User: The target is the anti-sigma factor antagonist from Amycolatopsis.

Target sequence: MIEGPPARVNFALELTSTGAATVLKAIGEIDASVSGELRDRLAAAIEAGAPVLADLSEVTFCDSTGLTALIHAHRAAVAAGTRFVLVTKQRAVLRPISLLGLAEILEIHPDVEAARTALG

Starting nanobody, numbered sequentially: QVQLVETGGGLVQAGGSLRLSCATSGFIFSNDIVGWYRQAPGKERELVASILAGGLTLYADSVKGRFTISRDNAKNTISLEMNSLKPDDTAVYYCNIFRFGSDEQDNWGQGTQVTVSS

All structures and outcomes here are computed predictions, not measurements.

Describe the predicted binding consequence of the nanobody swaps p.Ser50Arg and p.Leu56Ser.

Model: Decline, a steep one. In CDR2, Ser50 grazes target Leu100, while Leu56 rests against target Thr68 and Ile71. The variant has no reliable placement; added charge or lost hydrophobic contact could be responsible.

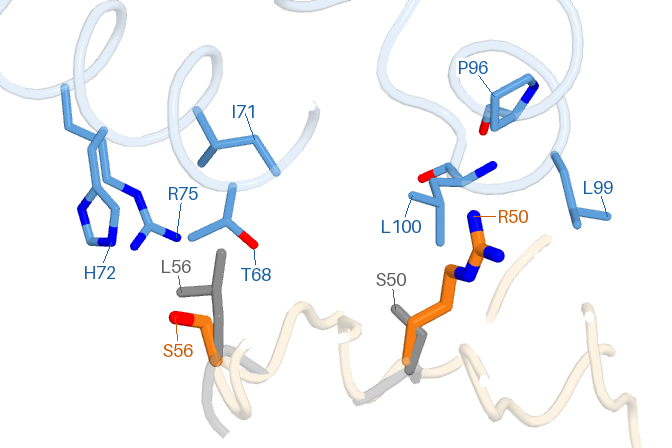
Swaps p.Ser50Arg and p.Leu56Ser near target Thr68, Ile71 and Leu100, with old side chains gray, new ones orange and target residues blue. Only one of the repeated predictions is pictured each time, with dashes for its possible hydrogen bonds; the discussion ignores those that don't recur across predictions.

User: Predict the consequence of p.Ile33Met, p.Leu56Arg and p.Leu58Tyr for target engagement.

Model: Probably much weaker engagement. CDR1's Ile33 and CDR2's Leu58 both meet target Leu100, and Leu58 also reaches target Leu102. No dependable complex emerges, perhaps because arginine and tyrosine bring polar groups to a greasy surface.

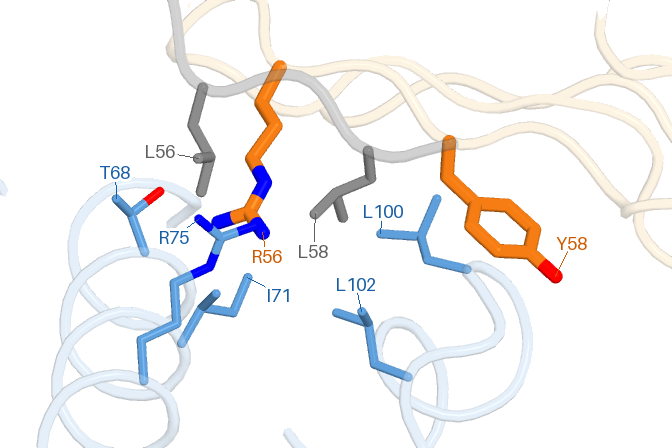
Swaps p.Leu58Tyr and p.Leu56Arg beside target Thr68, Ile71, Leu100 and Leu102.

User: Would p.Ser50Tyr, p.Leu58Val and p.Gly101Met make the binder better?

Model: Probably not; it looks far worse. Valine shortens the side chain facing target Leu100 and Leu102, while bulk arrives at binder position 50 and at CDR3's Gly101, which skims target Phe61. The placement becomes uncertain, leaving the cause unresolved.

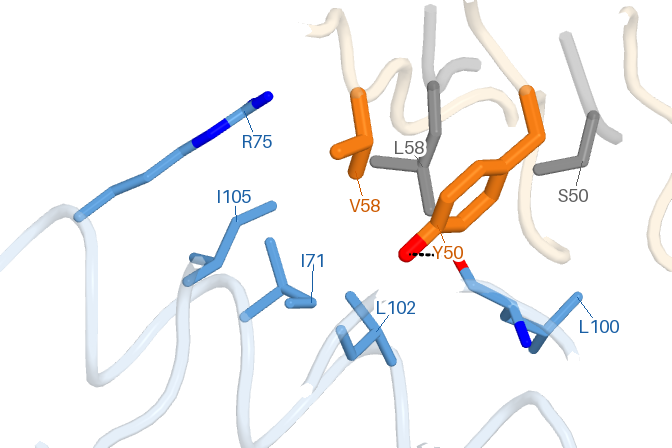
Swaps p.Leu58Val and p.Ser50Tyr near target Ile71, Leu100 and Leu102.

User: How should p.Ala53Lys rank against the running best in binding the target?

Model: Below it, by prediction. The backbone of CDR2's Ala53 hydrogen-bonds to target Ser64. With lysine no trustworthy arrangement appears, suggesting that a long, charged side chain fits poorly so close to this helix.

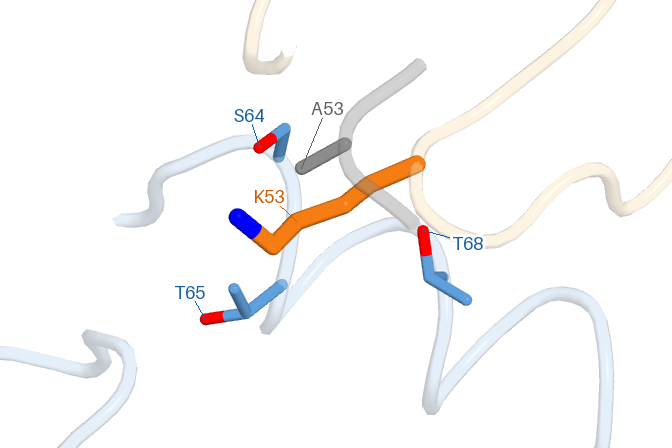
Swap p.Ala53Lys beside target Ser64, Thr65 and Thr68.

User: What's the binding verdict on p.Leu52Gly with p.Phe100Ile?

Model: Unfavorable: much weaker predicted binding. CDR2's Leu52 touches target Leu100, and CDR3's Phe100 spreads across the target's Phe61–Ser64 stretch, Leu67 and Pro96. Both swaps remove hydrophobic surface, which may be why the variant finds no convincing fit.

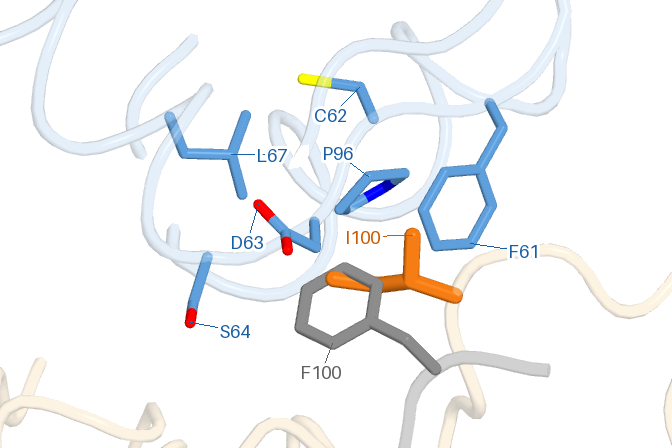
Swap p.Phe100Ile among target Phe61, Asp63, Leu67 and Pro96.

User: What binding change is expected from p.Ser50Gln?

Model: None, essentially. Glutamine reaches far enough to hydrogen-bond to the backbone of target Leu100, which serine only brushes. However, binder Leu47 and Leu52 leave that leucine, and binder Ala53 loses its bond to target Ser64. Gains and losses apparently cancel, and the starting design remains the running best.

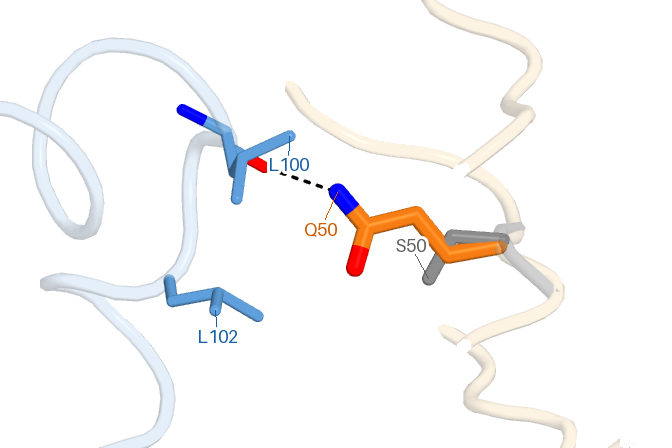
Swap p.Ser50Gln near target Leu100 and Leu102.

User: Predict how p.Leu52Ala with p.Phe98Val affects engagement.

Model: Probably much weaker engagement. Binder Leu52 covers target Leu100, and CDR3's Phe98 lies against target Pro96 and Leu99. Shrinking both plausibly leaves this hydrophobic helix poorly covered, though no credible complex is available to show it.

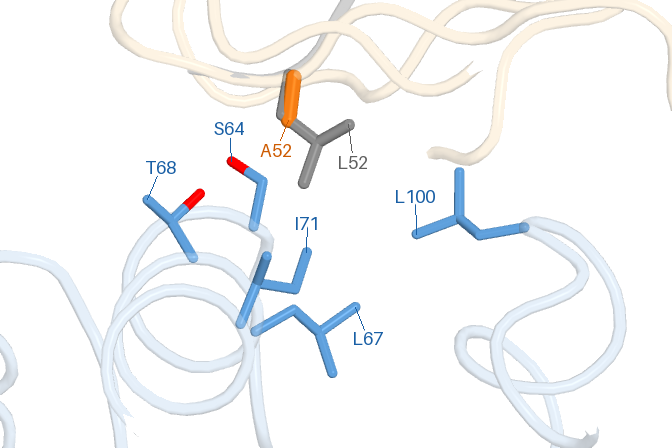
Swap p.Leu52Ala near target Leu67, Ile71 and Leu100.

User: Would p.Phe100Thr with p.Gln105Phe improve the binder?

Model: Probably, yes, and this pair becomes the running best. Binder Thr100 trades the ring's broad contact for hydrogen bonds to target Ser64. In CDR3, Phe105 gives up glutamine's bond to target Arg95 and settles against target Pro96 and Leu99. The nanobody shifts, bringing its Asn31 to target Ser64 and Thr65. Each new side chain seems matched to its neighbors, but their contributions cannot be separated.

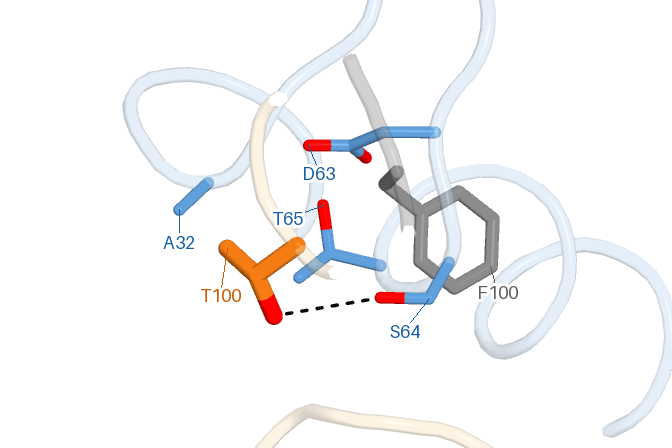
Swap p.Phe100Thr beside target Asp63, Ser64 and Thr65.

User: Where should p.Asp32Glu with p.Gly101Leu rank against the running best?

Model: Below it in predicted binding. CDR1's position 32 hardly meets target Ser64 with either acid. Binder Leu101 gains contact with target Phe61, Cys62, Ala92 and Pro96, but glycine's backbone bond to target Asp63 disappears, as does binder Arg99's to target Ser64. Backbone pairing may matter more here than added bulk.

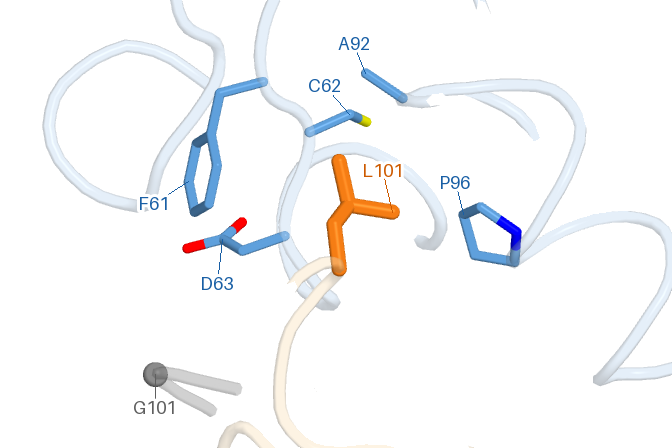
Swap p.Gly101Leu among target Phe61, Cys62, Asp63, Ala92 and Pro96.

User: What's the verdict on p.Asp32Pro with p.Leu52Asn?

Model: Unfavorable: binding is predicted to fall sharply, with no well-defined complex. Binder Leu52 now lies against target Thr68 and Ile71, where asparagine would offer less hydrophobic surface. Proline could also distort CDR1, although Asp32 itself scarcely reaches the target.

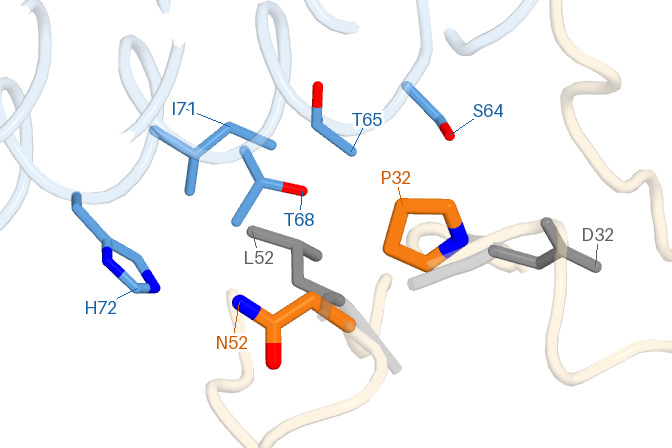
Swaps p.Leu52Asn and p.Asp32Pro near target Ser64, Thr68 and Ile71.

User: Give me a word for the modelled effect of p.Ile33Thr on binding.

Model: Decline, and a large one. Binder Ile33 sits against target Ser64, and threonine leaves the docking uncertain. This lone swap suggests that the position needs more size or reach than threonine provides.

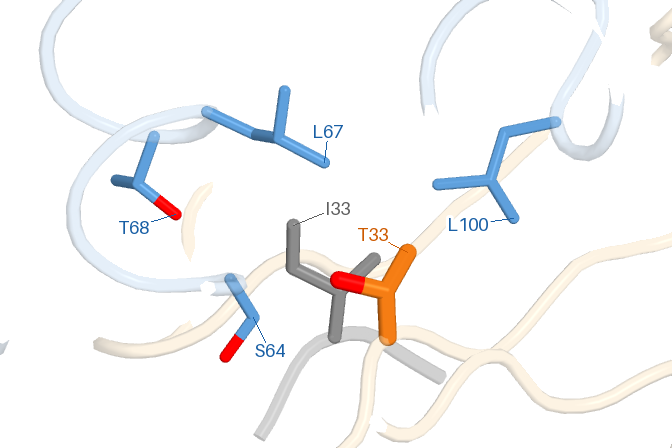
Swap p.Ile33Thr near target Ser64, Leu67, Thr68 and Leu100.

User: Predict the consequence of p.Leu52Phe for engagement.

Model: Probably much stronger engagement, making this the running best. Leucine touches target Thr68 and Ile71; phenylalanine bridges target Ile71, Leu100 and Leu102. Binder Tyr37 and Ser50 also gain hydrogen bonds to the backbones of target Leu99 and Leu100, respectively. The larger ring seems to fill a hydrophobic patch between helices, consistent with the poor showing of variants carrying smaller residues here.

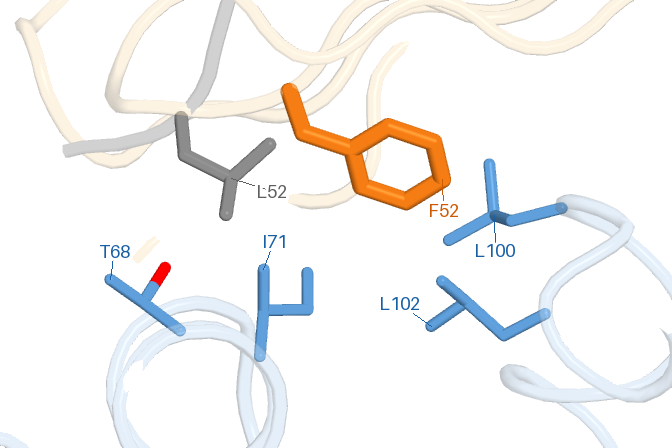
Swap p.Leu52Phe among target Thr68, Ile71, Leu100 and Leu102.

User: Would p.Ile33His, p.Gly101Ser and p.Ser102Asn make the binder better?

Model: Probably, yes, and the running best takes on all three. Binder His33 keeps isoleucine's contacts with target Ser64, Leu67 and Leu100, adding hydrogen bonds to target Thr68 and the Ser64 backbone. In CDR3, Ser101 bonds to the backbone of target Cys62, replacing glycine's bond to target Asp63, and Asn102 closes in on target Phe61. Binder Glu104 gains a salt bridge to target Arg91, while binder Thr100 loses its bonds to target Ser64. The new polar links probably help, though no swap can take sole credit.

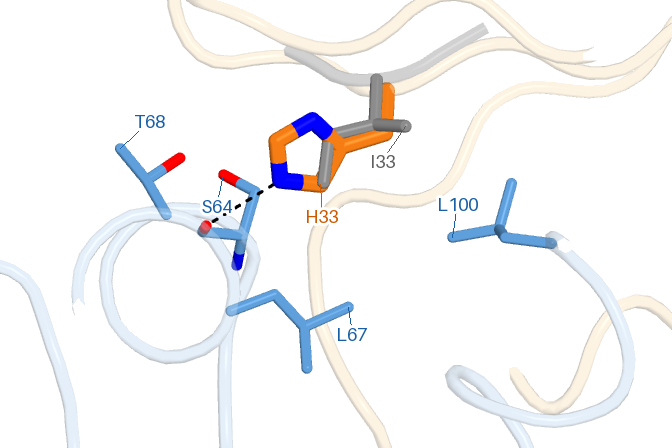
Swap p.Ile33His among target Ser64, Leu67, Thr68 and Leu100.

User: How should p.Thr100Phe with p.Ser101Gly rank against the running best?

Model: Far below it, as modelled. Binder Phe100 regains its broad contacts, including target Leu67 and Pro96, but glycine loses serine's bonds to target Cys62. The nanobody shifts, and its Asn31 and His33 lose their bonds to target Ser64. The ring's extra contact apparently cannot replace that network.

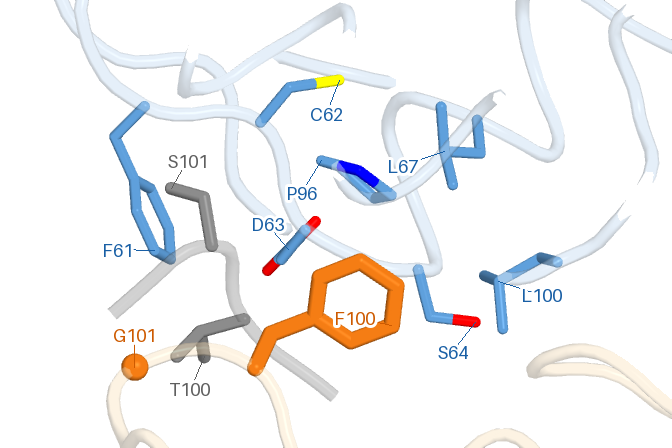
Swaps p.Thr100Phe and p.Ser101Gly near target Phe61, Cys62, Ser64 and Pro96.

User: What's the binding verdict on p.Phe98Trp?

Model: Unfavorable: weaker predicted binding. Either ring meets target Asp63, Ser64, Leu67, Pro96 and Leu100. With tryptophan, however, binder His33 loses contact with target Ser64 and Leu67, so the larger ring may crowd its neighbor.

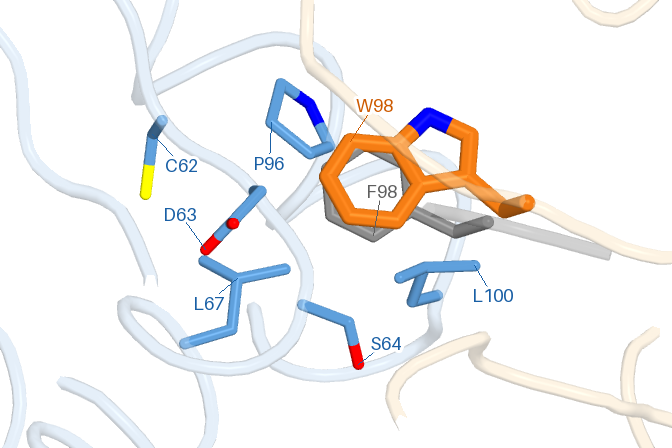
Swap p.Phe98Trp among target Asp63, Ser64, Leu67, Pro96 and Leu100.

User: Sum up the expected binding effect of p.His33Val with p.Phe105Leu.

Model: Decline, a severe one. Binder Val33 retains only target Leu100, losing histidine's hydrogen bonds. Binder Leu105 keeps target Leu99 but misses Leu100, which phenylalanine reaches. Binder Tyr37 and Ser50 also lose their bonds to the target backbone, so the smaller side chains seem to loosen the wider interface.

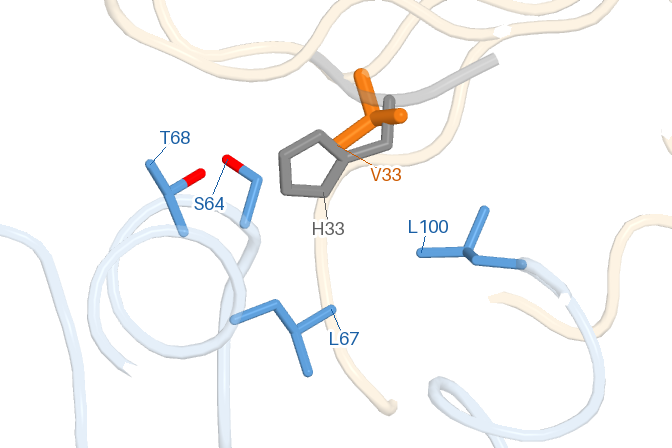
Swap p.His33Val near target Ser64, Leu67, Thr68 and Leu100.

User: Predict what p.His33Ile with p.Thr100Phe does to engagement.

Model: Probably much weaker engagement. Binder Ile33 touches target Ser64, Leu67 and Leu100, but its side chain cannot hydrogen-bond as histidine's does. Binder Phe100 meets only target Asp63, whereas threonine also reaches target Phe61. Binder Tyr37 and Ser50 again lose their bonds to the target backbone. The missing polar links are a likely cause.

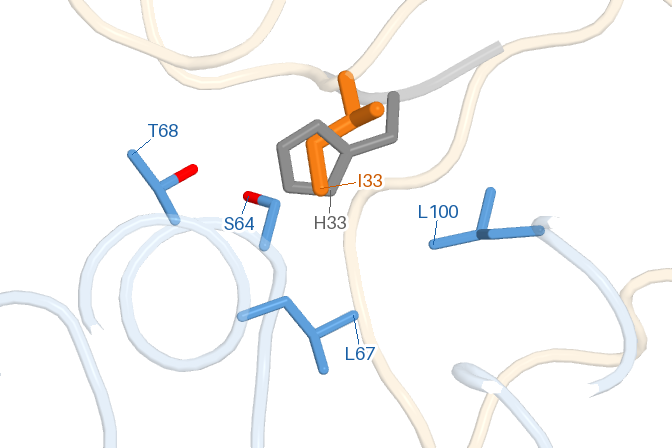
Swap p.His33Ile beside target Ser64, Leu67, Thr68 and Leu100.

User: Which design is best overall, and what does this target want from a binder?

Model: The best carries p.Ile33His, p.Leu52Phe, p.Phe100Thr, p.Gly101Ser, p.Ser102Asn and p.Gln105Phe. It has a confidently modelled interface and is predicted to bind far better than the starting nanobody.

Final sequence: QVQLVETGGGLVQAGGSLRLSCATSGFIFSNDHVGWYRQAPGKERELVASIFAGGLTLYADSVKGRFTISRDNAKNTISLEMNSLKPDDTAVYYCNIFRTSNDEFDNWGQGTQVTVSS

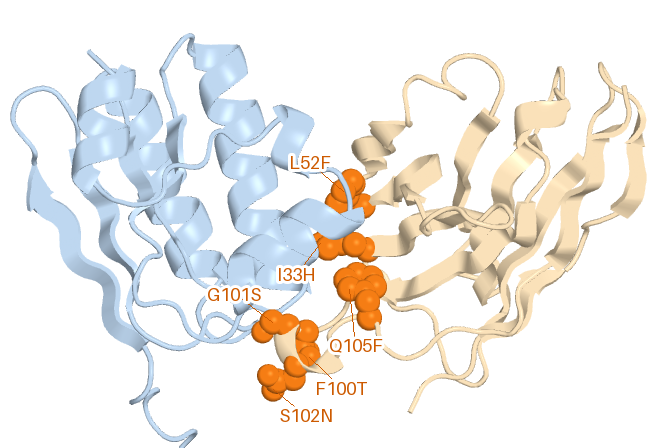
The final complex, with the target pale blue, the binder pale orange and side chains that differ from the start as orange spheres.

The predictions favor hydrophobic cover over target Leu67, Ile71, Pro96, Leu99, Leu100 and Leu102. Phenylalanines at binder positions 52, 98 and 105 supply it, supported by Leu47 and Leu58. The evidence is clearest at 52, where the swap stands alone.

Around that patch, they favor hydrogen-bonding side chains: binder His33 for target Ser64 and Thr68, and binder Tyr37 and Ser50 for the backbone of target Leu99 and Leu100. Along the target's Phe61–Asp63 loop, they favor compact polar residues at binder positions 100 to 102, with binder Glu104 pairing with target Arg91 nearby.

They disfavor threonine at binder position 33, lysine at 53 and tryptophan at 98. On the weaker evidence of combined swaps, they also argue against shrinking 52, putting bulk at 101, or restoring phenylalanine at 100 once the polar network is in place.